Q: What is the target, and where does the binder sit?

A: It is Coq4, a coenzyme Q biosynthesis protein from Flavobacteriales. A nanobody is modelled against a patch of helix and loops bearing both aromatic and polar side chains. All structures and outcomes here are computed predictions, not measurements.

Q: These are the sequences, each numbered sequentially, without an antibody scheme.

Target: MKKLRIRFLLFVYEKTQKLYRKFFKKKKRQWQFSQQQLLEFQSDSLGRKLGEFYQRNGFTMIPKMENHDVHHLITGCGTQFEEEIAMQYLLLGNGKTNAHLLAAIILGTLILPEYITMYVNAFKKGKDMRPFYHWDFESLLWQNFEHLKDFIQQKHTITHF

Starting nanobody: EVQLVESGGGLVQPGGSLRLSCAASRFPIGNWLMHWVRQAPGKGLEWVSEIYGLTGTIKYPDSVKGRFTISRDNAKNTLYLQMNSLRPEDTAVYYCAALIVGPGGSPKDEAKVYRGQGTLVTVSS

The two are predicted to dock like this:
């Protein structure tokens, strides 16, 4: 039962992802770093952790999807289909609102409803983090990963200048 | 606008010490992720110290741990890096950097990294 639903999700994902990238990601800047160059970043940096993420999971770096992959590292959401759905819920709680995200949430929940507790918890987690969904992480690749993650997970009171 | 100005660089013999300073303007350093980063000739940026203002948490990579000490004076809005037991491989341009969220009146928490012009440290006999 779950395998059939996952196969359907893969079909829908493949058909919609090409269209989504064509119309919605067209203006996004492609990063200047390859997967091998990420592995050359300083140990414990975001860049190094991202390179290791690709290597560990056997993923190929997809142009213009690099920030999405960083979101997996920052949030701790895994890469299984239910976890991708959960990450969309987290991003909704974090402040992201667009038609693609809402469609992914609605369709994902209808197809895999047994993970609803995971999705609700992810939404709550996203609400408690700094709004990061719109950040361009390419300029942050050199930073210590754990410090950056801690910084995003804590809301700051802005001190007056 | 946000400004960071480094100073204190120079030529020093191996085993020597230097203290770098970073004067910050138009934001309080106590609430943000403050950094010292360096760039050796022909290499990329390498973080060498970070301090997170709200928690006071400090990080060093193994390459400088025990030799470098980051500190700050919030009253003077100044970040420091005390560098001891300097080695030729510490030769680099050292930059002060800040990760700041929300500058410029944006309605969202946009993150920006500000970096100074750098100060050159040369460790050579």
């Amino acid at each position: 039962m779950k395998k059939l639903r996952i196969r359907f999700l893969l079909f829908v994902y493949e058909k919609t992802q090409k269209l989504y990238r064509k119309f919605f990601k067209k203006k996004k800047r492609q990063w200047q770093f390859s997967q091998q160059q990420l592995l050359e970043f300083q140990s414990d940096s975001l860049g190094r952790k991202l390179g290791e993420f690709y290597q560990r999971n056997g993923f190929t770096m997809i142009p213009k999807m690099e920030n999405h992959d960083v979101h997996h590292l920052i949030t701790g959401c895994g890469t299984q289909f239910e976890e991708e759905i959960a990450m969309q819920y987290l991003l909704l709680g974090n402040g992201k609102t667009n038609a693609h995200l809402l469609a992914a949430i609605i369709l994902g929940t209808l197809i895999l409803p047994e993970y609803i507790t995971m999705y609700v918890n992810a939404f709550k987690k996203g609400k408690d983090m700094r709004p990061f969904y719109h950040w361009d992480f390419e300029s942050l690749l050199w930073q210590n990963f754990e410090h950056l993650k801690d910084f995003i997970q804590q809301k700051h009171t802005i001190t007056h200048f | 606008e946000v400004q960071l100005v480094e100073s204190g660089g120079g030529l020093v013999q191996p085993g020597g010490s230097l203290r770098l300073s970073c004067a910050a303007s138009r934001f309080p350093i106590g609430n943000w992720l403050m950094h010292w980063v360096r760039q050796a000739p022909g290499k990329g940026l390498e973080w060498v110290s970070e301090i997170y203002g709200l928690t006071g948490t400090i990080k060093y990579p193994d390459s400088v741990k025990g030799r470098f000490t980051i500190s700050r004076d919030n009253a003077k809005n100044t970040l420091y890096l005390q560098m001891n037991s300097l080695r030729p491989e510490d030769t680099a341009v050292y930059y002060c950097a800040a990760l700041i969220v929300g500058p410029g009146g944006s309605p969202k928490d946009e993150a920006k990294v500000y970096r100074g012009q750098g100060t050159l440290v040369t460790v050579s006999s």

Each variant is compared with its parent, the best design so far. What does Y52L do?

A: The binder's Tyr52, in CDR2, rests against the target's Phe151. Computed binding goes up sharply, and this variant becomes the parent. Leu52 meets target His147, Asp150, Phe151 and Gln154, while binder Ile100 gains contact with target Phe161. Leucine probably fits against the helix better than the bulky ring.

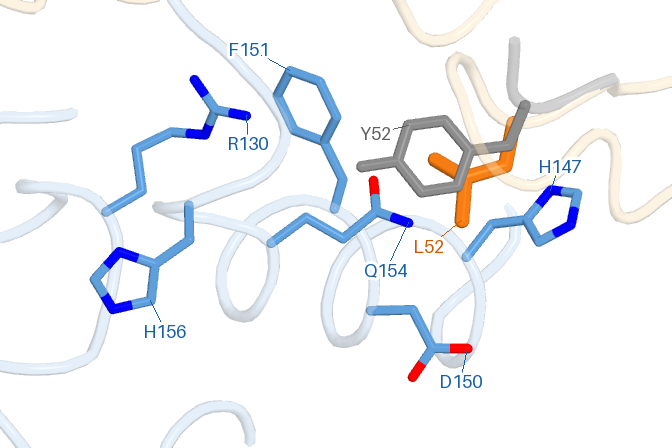
Y52L beside target His147, Asp150, Phe151 and Gln154, with the old side chain gray, the new one orange and target residues blue. Here and below, any dashes link polar atoms that lie close in one sampled model; a bond that most other predictions lack is treated as absent in the text.

Q: What about L52E?

A: This replaces the leucine lying along that helix. The variant scores below the parent, so leucine stays. Glu52 keeps only target Phe151, and binder Lys59 loses target Asn144. A negative charge may be unwelcome near the target's Asp150.

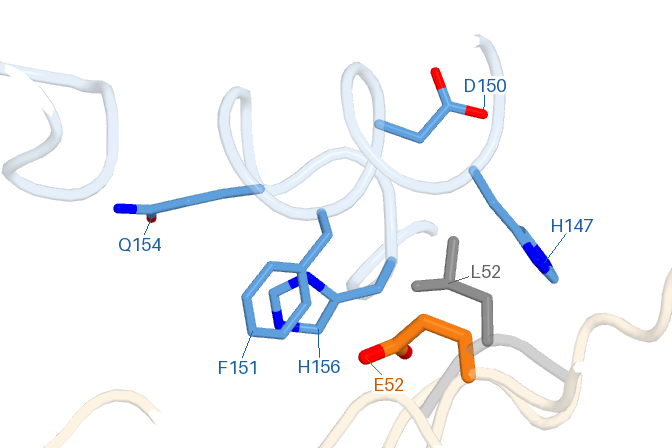
L52E beside target His147, Asp150 and Phe151.

Q: And W32Y+H35Y+K108S?

A: In CDR1, Trp32 contacts target Phe151, Ile158 and Phe161, while His35 touches target Trp142 and hydrogen-bonds to Gln143. Lys108 in CDR3 grazes target His134. Together the edits are predicted to impair binding severely. No reliable pose emerges, so crowding by Tyr35 is only one possible cause.

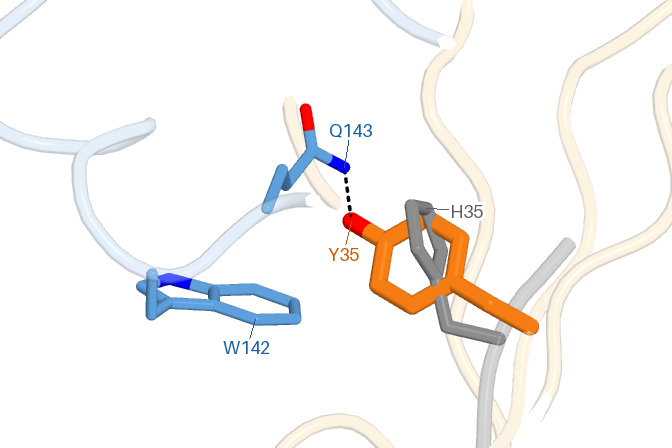
H35Y beside target Trp142 and Gln143.

Q: How does P28W+L99Y+P103N fare?

A: Pro28 in CDR1 touches target Phe161. In CDR3, Leu99 touches target Phe151, and Pro103 has no lasting contact. This is a far poorer predicted binder, with no dependable placement. Larger rings might clash, and losing two prolines might loosen the loops, but the effects cannot be separated.

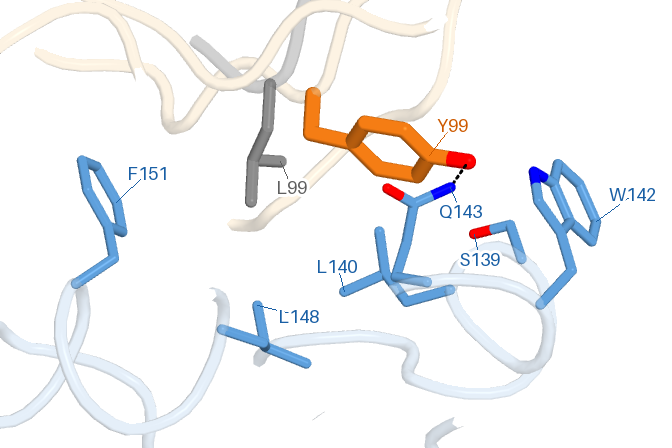
L99Y beside target Leu140, Leu148 and Phe151.

Q: What happens with E50I?

A: Glu50 in CDR2 hydrogen-bonds to the target's His147 and to the backbone of its Asn144. Computed binding goes down steeply, and the binder's position becomes uncertain. Isoleucine's side chain can make neither bond, which likely explains the loss.

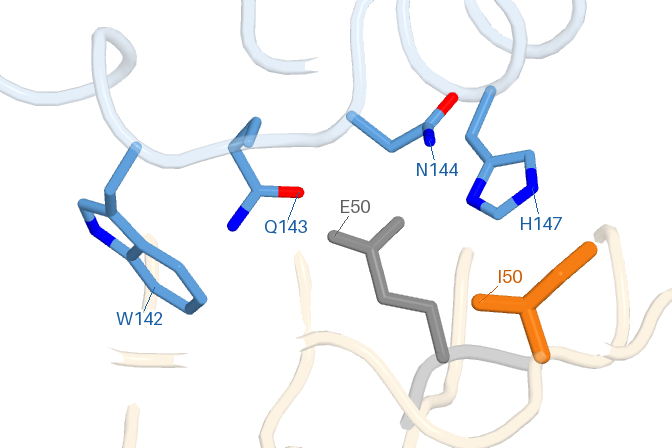
E50I beside target Asn144 and His147.

Q: And L33N+I51L+T57Q?

A: Leu33 in CDR1 lies against target His147 and Phe151. In CDR2, Ile51 brushes that histidine, and Thr57 makes a backbone hydrogen bond with it. The variant scores far below the parent and has no trustworthy pose. Polar asparagine may suit the two rings poorly, though the other edits could contribute.

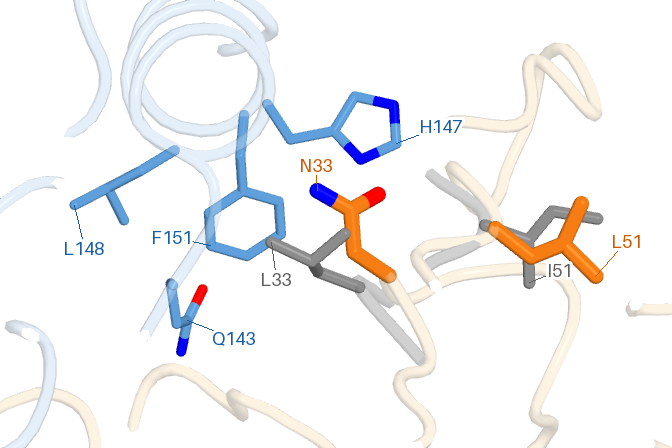
L33N and I51L beside target His147 and Phe151.

Q: What does I51S+K59T+I100N do?

A: Besides Ile51, this changes CDR2's Lys59, which lies along target Asn144 and His147, and CDR3's Ile100, which touches target Phe161. The set is predicted to impair binding greatly, leaving the new contacts unclear. Lost hydrocarbon surface could weaken both the interface and the nanobody's own packing.

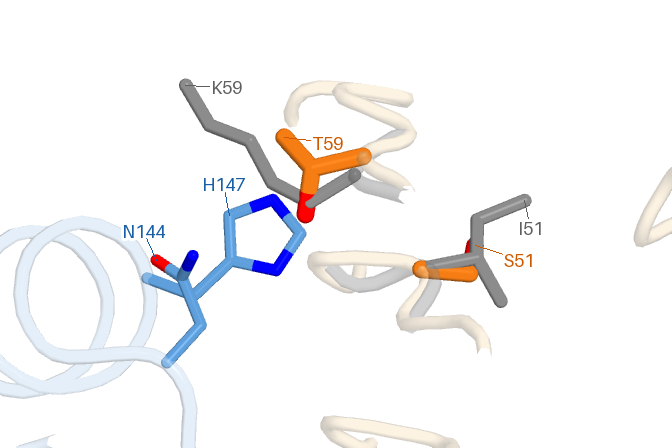
K59T and I51S beside target Asn144 and His147.

Q: What about W32Y alone?

A: The binder's Trp32 spans target Phe151, Ile158 and Phe161. Computed binding goes down a long way. Tyr32 keeps only Phe151, and binder Phe27, Leu52 and Leu54 also lose contacts, although Pro107 gains a backbone hydrogen bond to target Tyr133. The edit appears to shift how the loops meet the target's tail.

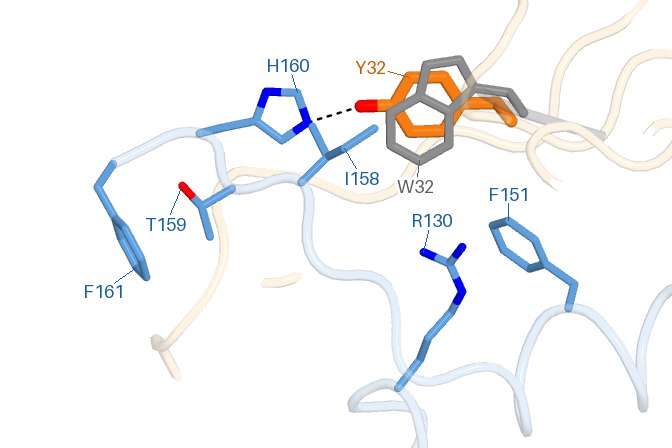
W32Y beside target Phe151, Ile158 and Phe161.

Q: And E50H+T55I+D109P?

A: Binder Glu50 bonds to target Asn144 and His147, and Thr55 in CDR2 skims target Gln154. Asp109 in CDR3 touches target Pro131 and makes backbone hydrogen bonds to His134 and Trp135. The result is a much poorer predicted binder. His50 simply rests on target His147, Ile55 has no stable partner, and Pro109 only grazes target Pro131 and Trp135. Lost hydrogen bonds at either site could be responsible; proline has no backbone NH to donate.

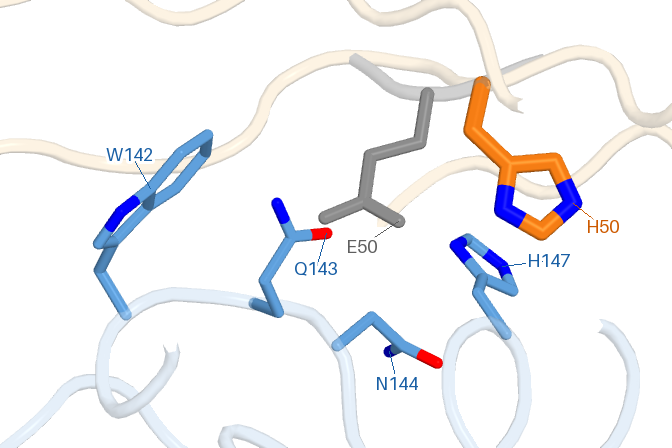
E50H beside target Asn144 and His147.

Q: How does L52V compare?

A: The parent's Leu52 reaches target His147, Asp150, Phe151 and Gln154. Valine scores far below it, with no reliable placement. Since even glutamate costs less, hydrophobicity alone seems insufficient. The position may need more reach than valine offers and less bulk than tyrosine.

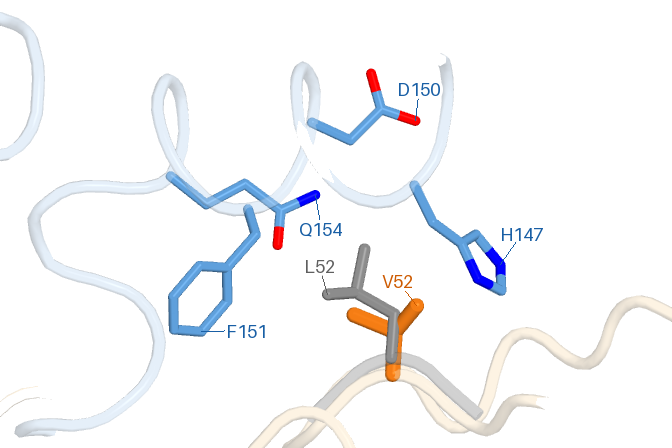
L52V beside target His147, Asp150, Phe151 and Gln154.

Q: What about L99M?

A: Binder Leu99 sits against target Phe151. The edit is predicted to impair binding. Met99 adds target Trp135 and Leu148, but binder His35 loses its packing against target Gln143, and target Gln154 meets binder Leu54 instead of Leu52. The longer chain may gain its contacts by disturbing the fit elsewhere.

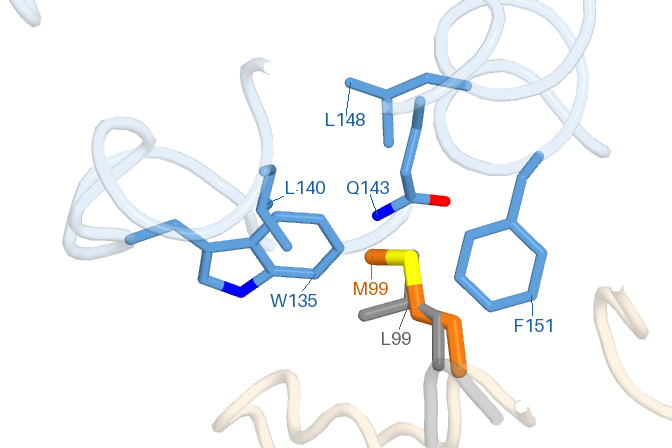
L99M beside target Trp135, Leu148 and Phe151.

Q: And W32D+K108G+E110S?

A: Binder Trp32 bridges the target's Phe151 and tail, while Lys108 and Glu110 in CDR3 lightly touch target His134. Computed binding goes down. Asp32 and Gly108 hold no steady contacts, and Ser110 skims target His134 and Trp135. Losing the tryptophan plausibly hurts, but the contacts don't explain why this costs less than W32Y.

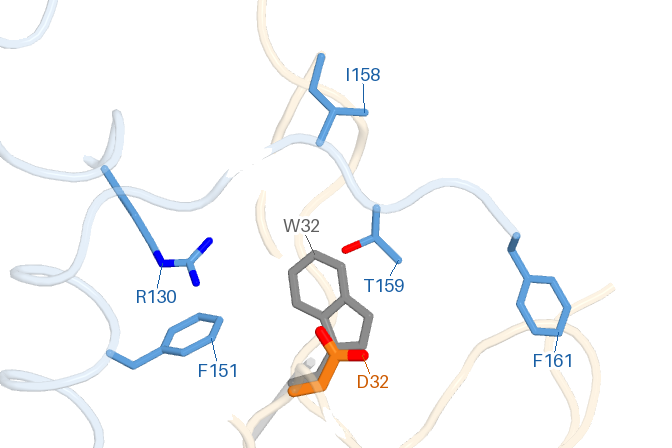
W32D beside target Phe151, Ile158 and Phe161.

Q: What does G104E do?

A: Gly104 in CDR3 has no regular contact with the target. The variant is a better predicted binder and becomes the parent. Glu104 has no steady partner either, and binder Leu54 and Ile100 lose target Thr157 and Phe161, respectively. The contacts leave this gain unexplained.

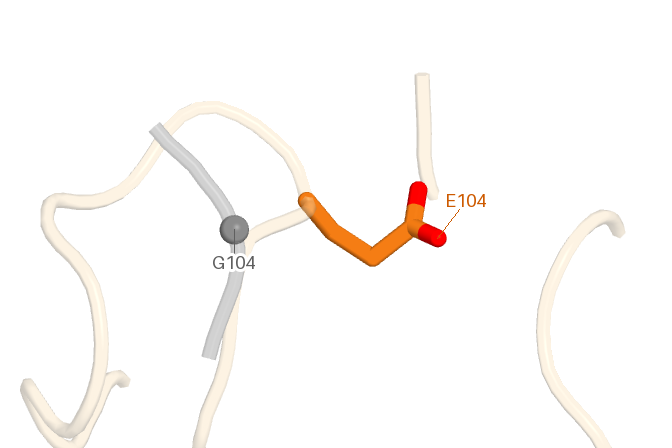
G104E, with no target residue close enough to be drawn.

Q: How about L33I+T57A+L99V?

A: Both binder leucines touch target Phe151, while Leu33 and Thr57 engage target His147. The variant scores far below the parent and cannot be placed with confidence. Isoleucine and valine branch nearer the backbone than leucine, so shape may matter, although no edit is isolated.

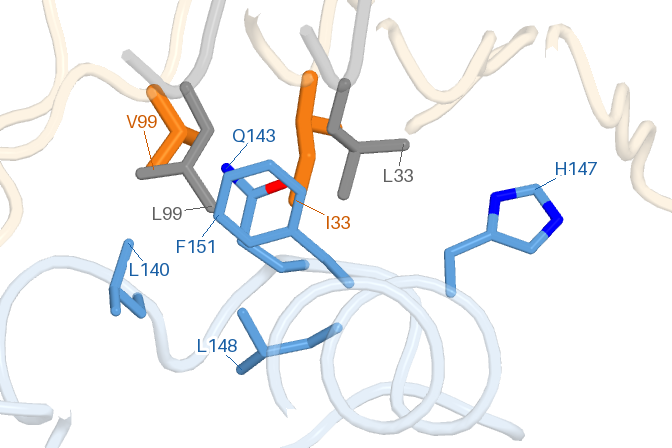
L33I and L99V beside target His147, Leu148 and Phe151.

Q: And L33Y+L52V+V101Y?

A: Binder Leu33 and Leu52 share target His147 and Phe151, and Val101 in CDR3 contacts target Trp135 and Phe151. Computed binding goes down heavily, and the pose is unresolved. L52V is damaging alone in the earlier parent and may suffice, so the tyrosines cannot be judged.

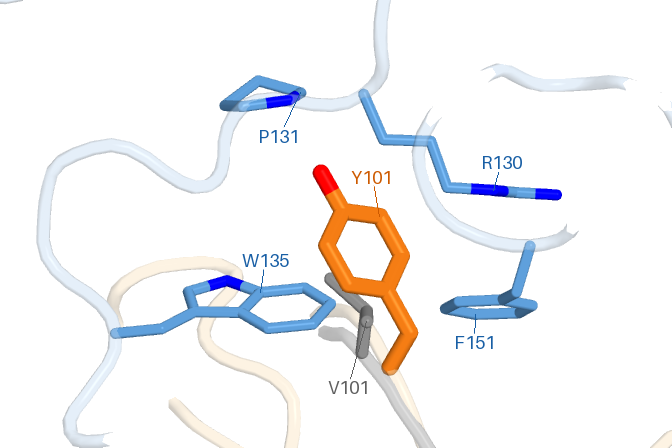
V101Y beside target Trp135 and Phe151.

Q: What happens with N31D+T57S+E104G?

A: Asn31 in CDR1 brushes target Arg130, Ile158, Thr159 and Phe161. Binder Thr57 has its backbone bond to target His147, and Glu104 has no steady contact. The combination is predicted to improve binding and is carried forward. Ser57 keeps the backbone bond and adds another hydrogen bond to His147. Asp31 holds no lasting contact, Gly104 grazes target Phe161, and Leu52 loses target Gln154. The added bond may help, but no single edit can take the credit.

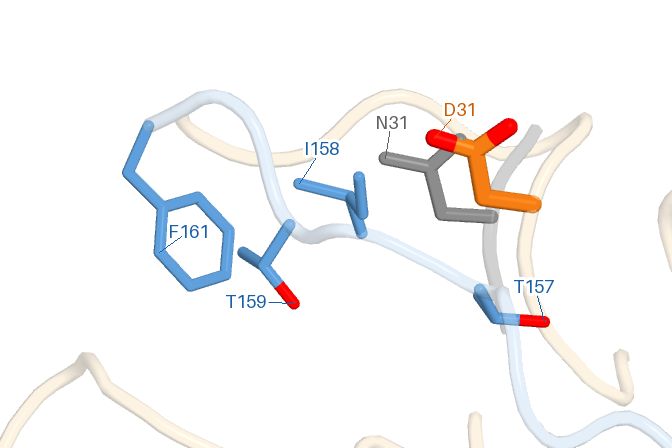
N31D beside target Ile158, Thr159 and Phe161.

Q: Which design is best overall?

A: That variant, which differs from the start by N31D+Y52L+T57S. It is a far better predicted binder than the start, with a confidently modelled interface.

Its sequence: EVQLVESGGGLVQPGGSLRLSCAASRFPIGDWLMHWVRQAPGKGLEWVSEILGLTGSIKYPDSVKGRFTISRDNAKNTLYLQMNSLRPEDTAVYYCAALIVGPGGSPKDEAKVYRGQGTLVTVSS

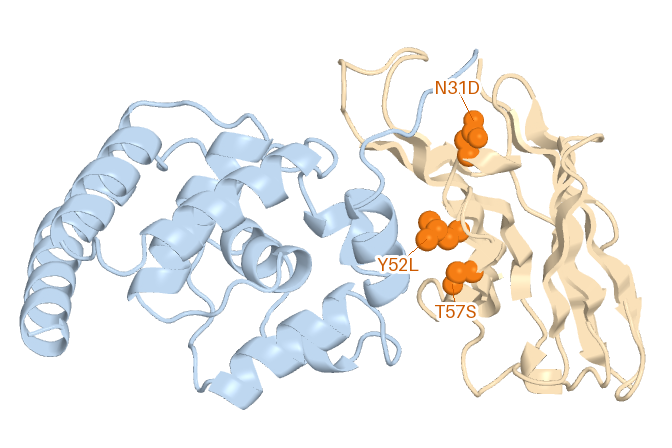
The final complex, with the target pale blue, the binder pale orange and side chains that differ from the start as orange spheres.

Q: What does this target want from a binder?

A: The predictions favor closely fitted nonpolar side chains around target Phe151: binder Trp32, Val101 and leucines at 33, 52 and 99. Single edits support the choices at 32, 52 and 99. Around target Asn144 and His147 they favor hydrogen bonding, from Glu50 and possibly Ser57, with Lys59 alongside.

The modelled interface also uses binder His35 against target Trp142 and Gln143, and the backbone bonds of Asp109 to target His134 and Trp135, though these positions change only in combinations. Framework residues Val37, Glu46 and Trp47, never varied, cover target Gln42 and Trp142 between them.

The predictions disfavor isoleucine at 50, tyrosine at 32, methionine at 99, and tyrosine, valine or glutamate at 52. Around Phe151, even a chemically similar side chain can lower computed binding when its length or shape differs.